Nanobody substitutions against Stenotrophomonas 3-dehydroquinate dehydratase

The starting design is a nanobody (VHH) that sits against a strand and a neighbouring helix of 3-dehydroquinate dehydratase from Stenotrophomonas. All structures and binding effects here come from computation, not measurement.

Target sequence: MSLLLIRHSRETVLPDTFQLPAEIAGHRLDCCHCSSLQALAACLREAGSRRPQWVLIENASTDEAQWATHGATVCNALDLLPVPYIEIARHDADTLEAHLHPSHAATALVVCSSGDDDARRLSLAITARLLQRGQEN

Starting design: QLQLVESGGGLVQAGGSLRLSCTASGSTFVMGWFRQGPGKEREFVAYIWTDDGGTYYADSVKGRFTISRDNAKNTLYLQMNSLKSEDTAVYYCAALDSGVRLRMVWGKGTRVTVSS

Numbering is sequential along each chain and follows no antibody scheme. In the binder's CDR3 loop, Leu102 and Met104 pair backbone to backbone with the target's Thr107–Leu109 stretch, while Arg101 and Arg103 form salt bridges with target Glu97. Binder Phe29, Tyr47, Trp49 and Leu96 cover the target helix from Leu122 to Arg133, and binder Asp51 and Asp52 meet its arginines. Each design is built on, and compared with, the best so far, called the incumbent. All substitutions are in the binder.

1. p.Val30Leu + p.Ser98Asp + p.Leu102Tyr is expected to enhance affinity. Leu30 in CDR1 reaches target Leu122, and Asp98 in CDR3 forms a salt bridge with target Arg133; neither predecessor makes a lasting contact. Tyr102 keeps leucine's backbone pairing and its packing against target Ala108 and Leu130, adding a hydrogen bond to Arg133. Any of these gains may contribute, and all three substitutions carry forward.

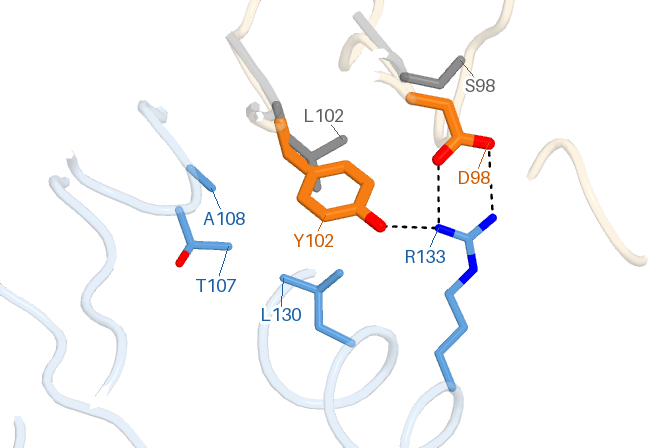
p.Leu102Tyr and p.Ser98Asp with target Thr107, Ala108, Leu130 and Arg133, showing old side chains in gray, new ones in orange and target residues in blue. These views use one predicted model apiece and draw its polar contacts as dashes; the text follows the consensus of the predictions, so the two can differ.

2. With p.Trp49Tyr + p.Leu96Val + p.Arg101Gly, the modelled interface deteriorates. Tyr49 in CDR2 gains a hydrogen bond to the target's Ala125 backbone but loses tryptophan's contact with Ile126, which binder Val96 still touches. Gly101 gives up the salt bridge to target Glu97 and the hydrogen bond to Ala106. Smaller side chains appear to sacrifice both coverage and charge pairing.

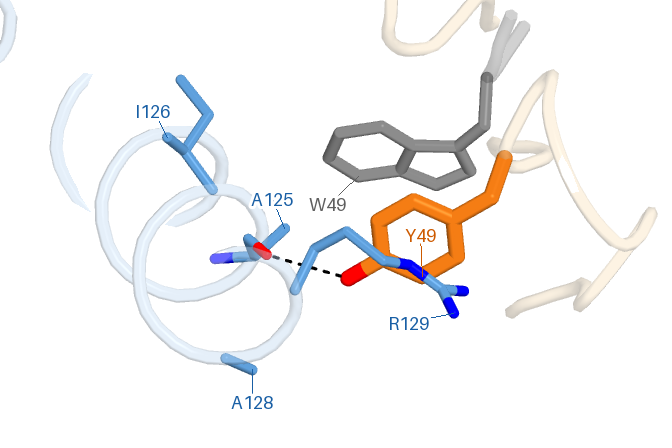
p.Trp49Tyr beside target Ala125, Ile126, Ala128 and Arg129.

3. p.Val100Pro is predicted to boost binding. Valine has no stable target contact and proline only grazes target Thr107, so contacts explain little. Proline restricts the backbone and may hold CDR3 in a shape suited to strand pairing. It joins the incumbent.

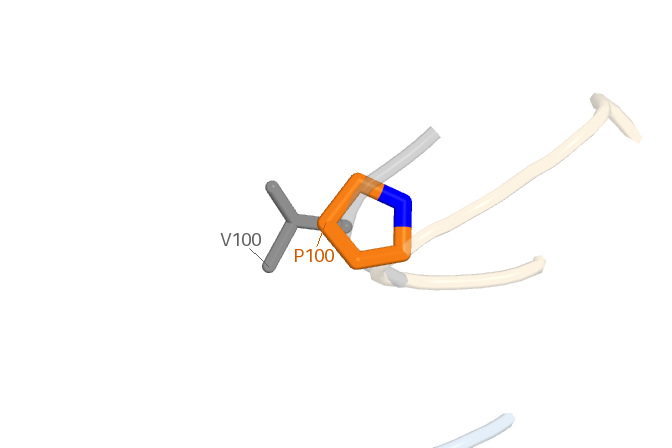
p.Val100Pro, with no target residue near enough to draw.

4. p.Asp98Ser + p.Pro100Thr + p.Tyr102Leu is expected to reduce affinity sharply. Target Arg133 loses both the salt bridge from binder Asp98 and the hydrogen bond from Tyr102, although Leu102 preserves the backbone pairing. Thr100 brushes target Thr107 as proline does, but presumably leaves the loop more flexible.

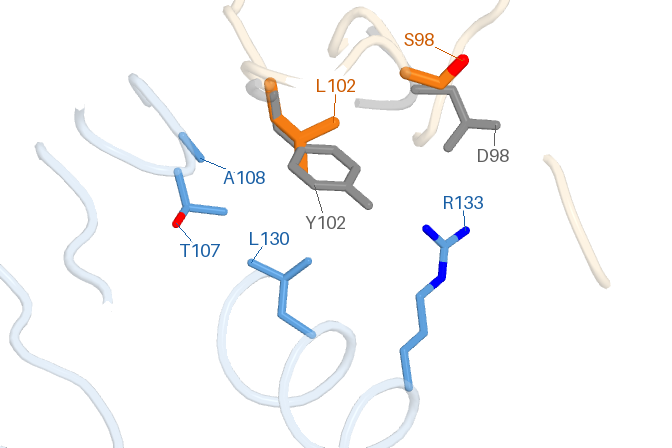
p.Tyr102Leu and p.Asp98Ser with target Thr107, Ala108, Leu130 and Arg133.

5. With p.Tyr102Val alone, the modelled interface deteriorates severely. Valine retains contact with target Ala108 and backbone pairing with Leu109, but loses Thr107, Leu130 and Arg133. Binder Met104 also loses its backbone bond to target Leu109. The short, branched side chain seems unable to span the gap between strand and helix.

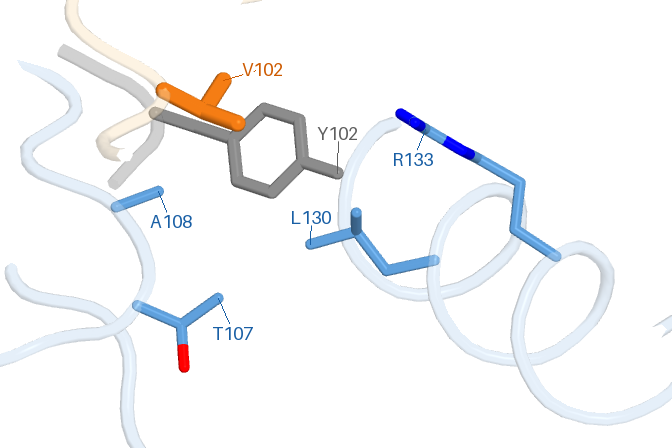
p.Tyr102Val among target Thr107, Ala108, Leu130 and Arg133.

6. p.Phe29Trp + p.Trp49Gln + p.Arg103Leu is predicted to diminish binding greatly. In the incumbent, Phe29 and Trp49 lie along the target helix around Arg129, and Arg103 pairs with target Glu97. The new design cannot be placed reliably, so its contacts are unknown. Enlarging one aromatic residue and making the other polar may spoil the fit to the helix.

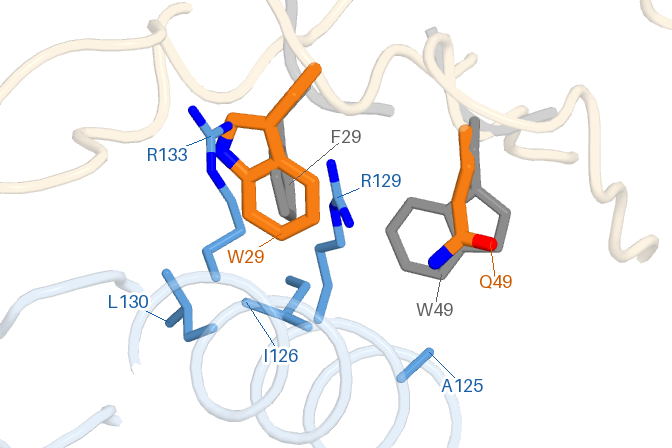
p.Phe29Trp and p.Trp49Gln with target Ala125, Ile126, Arg129, Leu130 and Arg133.

7. p.Tyr47Gly + p.Leu96His + p.Tyr102Glu is expected to reduce affinity substantially. The replaced residues cover target Leu122, Ile126 and Leu130, respectively, and no dependable binding arrangement emerges without them. Removing a ring and bringing polar or charged groups to this hydrophobic surface is plausibly costly, though the individual effects cannot be separated.

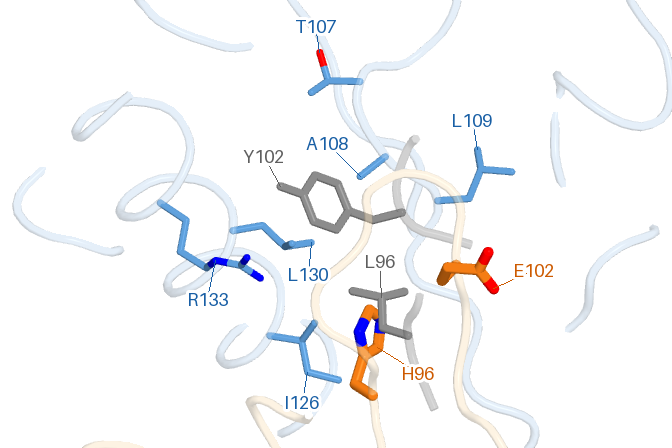
p.Tyr102Glu and p.Leu96His near target Thr107, Ala108, Leu109, Ile126, Leu130 and Arg133.

8. p.Asp98Glu is predicted to diminish binding. The salt bridge to target Arg133 survives, but contacts shift elsewhere, and binder Tyr102 loses its backbone bond to target Thr107. Because the charge is unchanged, the extra methylene is the likely cause, perhaps by displacing the loop.

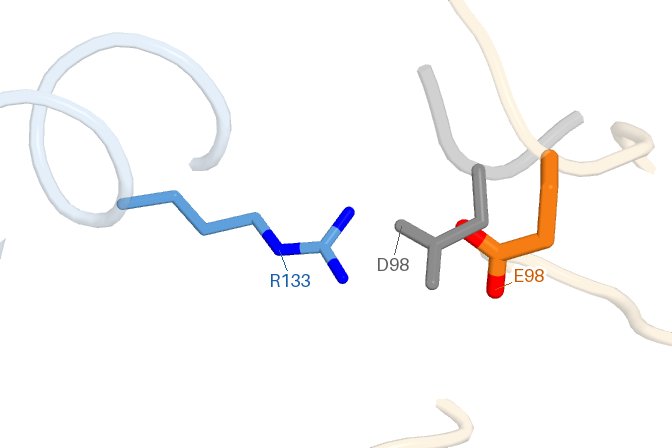
p.Asp98Glu next to target Arg133.

9. Under p.Phe29Asp + p.Tyr47Trp + p.Tyr102Leu, the modelled interface deteriorates markedly. Asp29 trades phenylalanine's broad helix contact for a salt bridge with target Arg133. Trp47, bordering CDR2, extends from target Leu122 to Arg121 and Ala125. Leu102 keeps only target Leu130, and backbone pairing disappears at binder positions 102 and 104. The new helix contacts apparently cannot compensate.

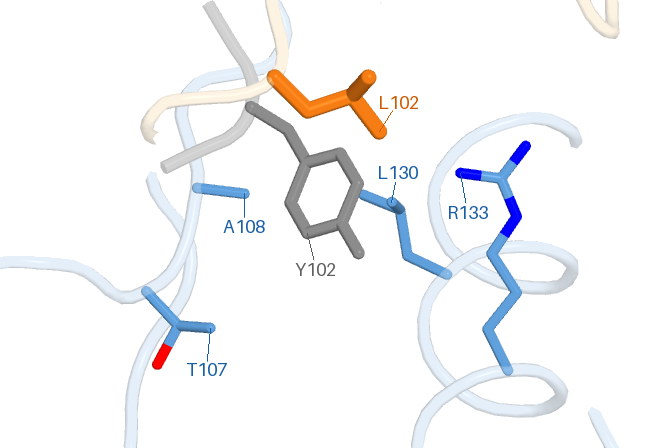
p.Tyr102Leu with target Thr107, Ala108, Leu130 and Arg133.

10. With p.Gly54Glu + p.Asp97Glu + p.Arg103Leu, the modelled interface improves. Glu54 in CDR2 adds a salt bridge to target Arg129 where glycine offers no stable contact. Leu103 stays against target Leu109 while giving up arginine's bonds to target Glu97 and Ala106. The binder's own residue 97 has no lasting target contact in either form. The new charge pair is a plausible contributor, and all three substitutions enter the incumbent.

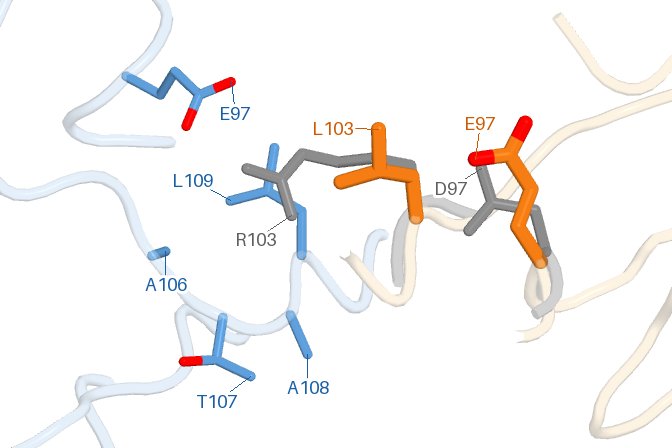
p.Arg103Leu and p.Asp97Glu with target Glu97, Ala106, Thr107, Ala108 and Leu109.

11. p.Asp51Glu + p.Glu54Arg + p.Tyr102Arg is expected to reduce affinity steeply. The acid at position 51 switches from target Arg129 to Arg133. Arg54 replaces a salt bridge with positive charge beside target Arg129, and Arg102, though still paired with the strand, puts another beside target Arg133. Electrostatic repulsion is the likely explanation.

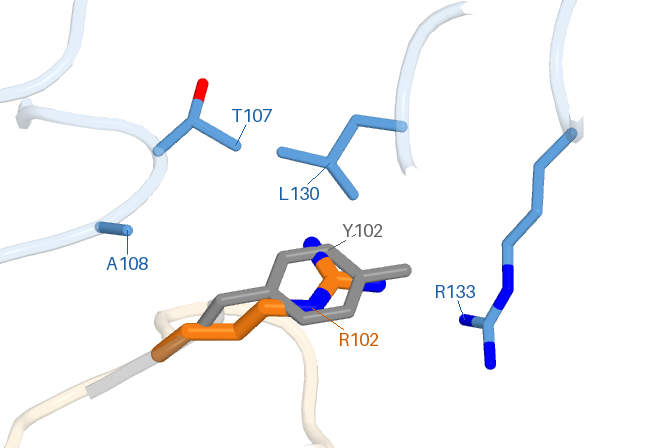
p.Tyr102Arg beside target Thr107, Ala108, Leu130 and Arg133.

12. p.Glu54Trp is predicted to diminish binding. Tryptophan only skims target Arg129, with which glutamate forms a salt bridge. This single substitution suggests that complementary charge is worth more here than aromatic bulk.

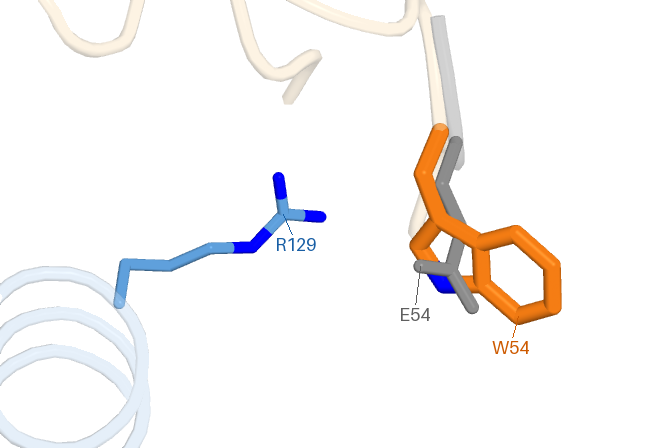
p.Glu54Trp next to target Arg129.

13. p.Tyr102Leu on its own is expected to reduce affinity. Leucine maintains the backbone pairing and the contacts with target Ala108 and Leu130, but lacks tyrosine's packing against Thr107 and hydrogen bond to Arg133. Binder Leu103 also slips off target Leu109. Tyrosine's advantage probably lies in combining a hydrophobic ring with a polar tip.

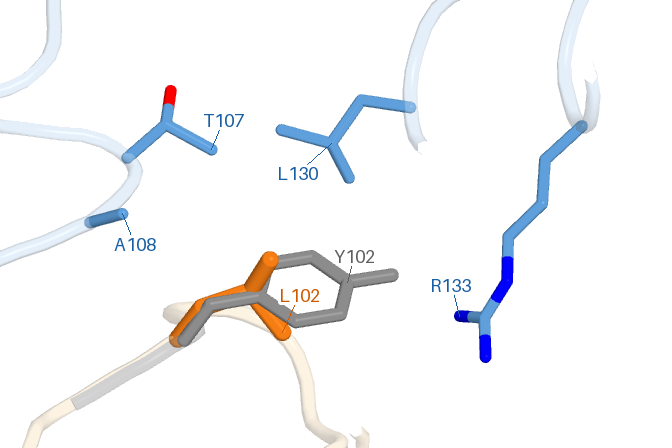
p.Tyr102Leu among target Thr107, Ala108, Leu130 and Arg133.

14. After p.Tyr47Val, the modelled interface deteriorates. Valine still meets target Leu122, but binder Leu30 loses that residue while binder Phe44 gains it. The larger tyrosine may support a better packing arrangement around this part of the helix.

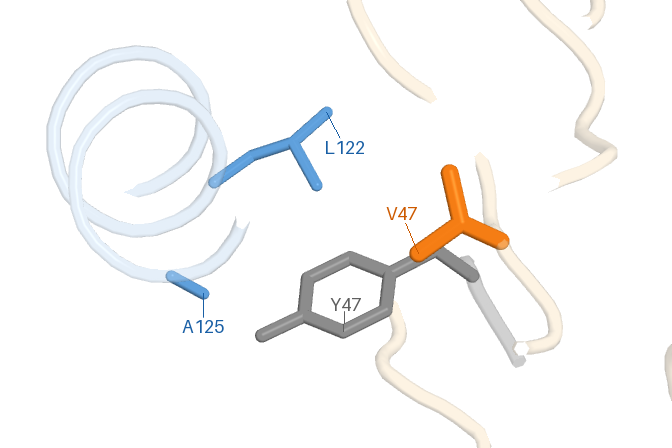
p.Tyr47Val with target Leu122 and Ala125.

15. p.Leu96Tyr + p.Arg101Lys + p.Tyr102Trp is predicted to diminish binding drastically. In the incumbent, these CDR3 positions engage target Ile126, Glu97 and the gap between strand and helix, respectively. Larger rings at 96 and 102 may crowd the interface, but the new design's placement is too uncertain to establish a cause.

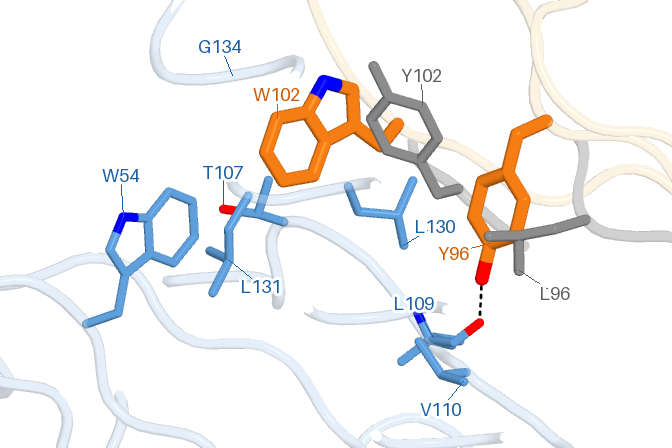
p.Tyr102Trp and p.Leu96Tyr with target Trp54, Thr107, Leu109, Val110, Leu130, Leu131 and Gly134.

16. p.Leu30Met + p.Asp52Tyr + p.Met104Trp leaves predicted binding essentially unchanged. Trp104 keeps methionine's contacts, adds packing against target Val111 and Ile126, and hydrogen-bonds to the Val111 backbone. However, Met30 loses target Ile126 and scarcely reaches Leu122, while Tyr52 rests against target Arg129 without a salt bridge. Gains and losses may cancel, and the incumbent stays.

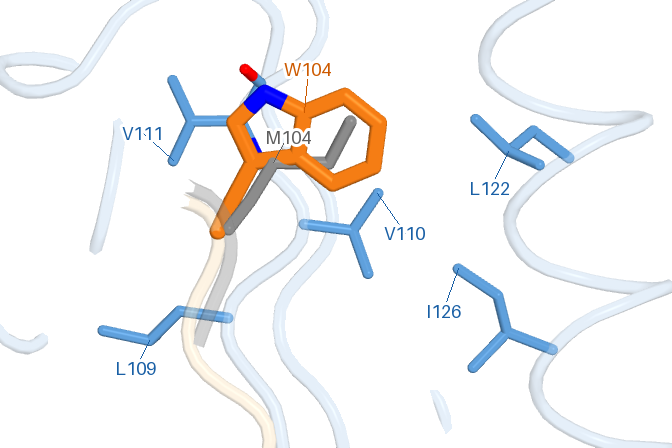
p.Met104Trp among target Leu109, Val110, Val111, Leu122 and Ile126.

17. With p.Trp49Phe + p.Asp98Ser + p.Arg101Asn, the modelled interface deteriorates sharply. Phe49 no longer reaches target Ile126, Ser98 drops the salt bridge to target Arg133, and Asn101 drops the one to target Glu97. Binder Met104 also loses its backbone pairing. The cost probably reflects a looser hold on both helix and strand.

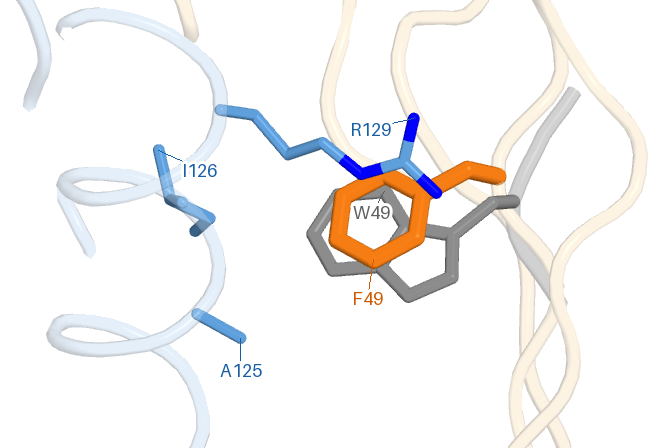
p.Trp49Phe beside target Ala125, Ile126 and Arg129.

18. p.Phe29Val + p.Asp51Tyr + p.Tyr56Ser is expected to reduce affinity greatly. Phenylalanine's packing against target Arg129, Leu130 and Arg133 shrinks to a glancing contact with Arg133, and Tyr51 forfeits the salt bridge to target Arg129. Position 56 has no persistent target contact before or after, so any effect there is probably indirect.

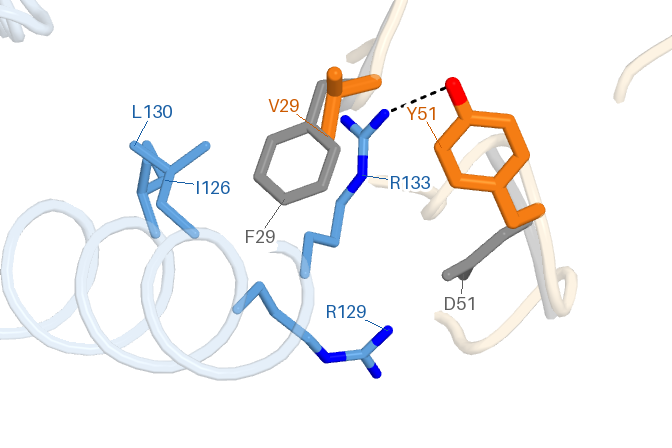
p.Phe29Val and p.Asp51Tyr with target Ile126, Arg129, Leu130 and Arg133.

The best design overall is design 10, which is predicted to bind far better than the start. It carries p.Val30Leu + p.Gly54Glu + p.Asp97Glu + p.Ser98Asp + p.Val100Pro + p.Leu102Tyr + p.Arg103Leu.

Final design: QLQLVESGGGLVQAGGSLRLSCTASGSTFLMGWFRQGPGKEREFVAYIWTDDGETYYADSVKGRFTISRDNAKNTLYLQMNSLKSEDTAVYYCAALEDGPRYLMVWGKGTRVTVSS

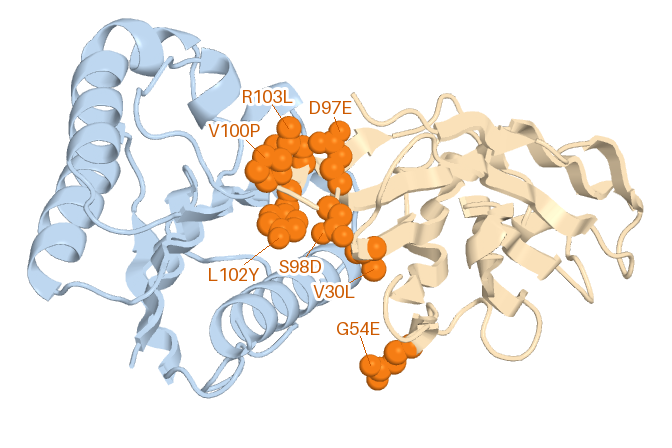
The whole final complex, with the target in pale blue, the binder in pale orange and side chains that differ from the start as orange spheres.

Against this target, the predictions favor a CDR3 that pairs its backbone with target Thr107 and Leu109 through binder positions 102 and 104. Tyrosine is preferred at 102, where it also reaches target Leu130 and Arg133. Proline is favored at 100, and position 104 takes methionine or possibly tryptophan. Binder Arg101 retains a salt bridge to target Glu97, whereas the one from position 103 appears dispensable.

Along the helix, the predictions favor large hydrophobic side chains, with binder Phe29, Leu30, Tyr47, Trp49 and Leu96 covering target Leu122, Ala125, Ile126 and Leu130. Acids border this patch: binder Asp51, Asp52 and Glu54 face target Arg129, and Asp98, preferred over glutamate, faces target Arg133. The predictions argue against shrinking the aromatic residues, placing positive charge beside these arginines or disturbing the backbone pairing. Polar or bulkier replacements at 96 and 102 also look unfavorable, though that evidence comes only from combined substitutions.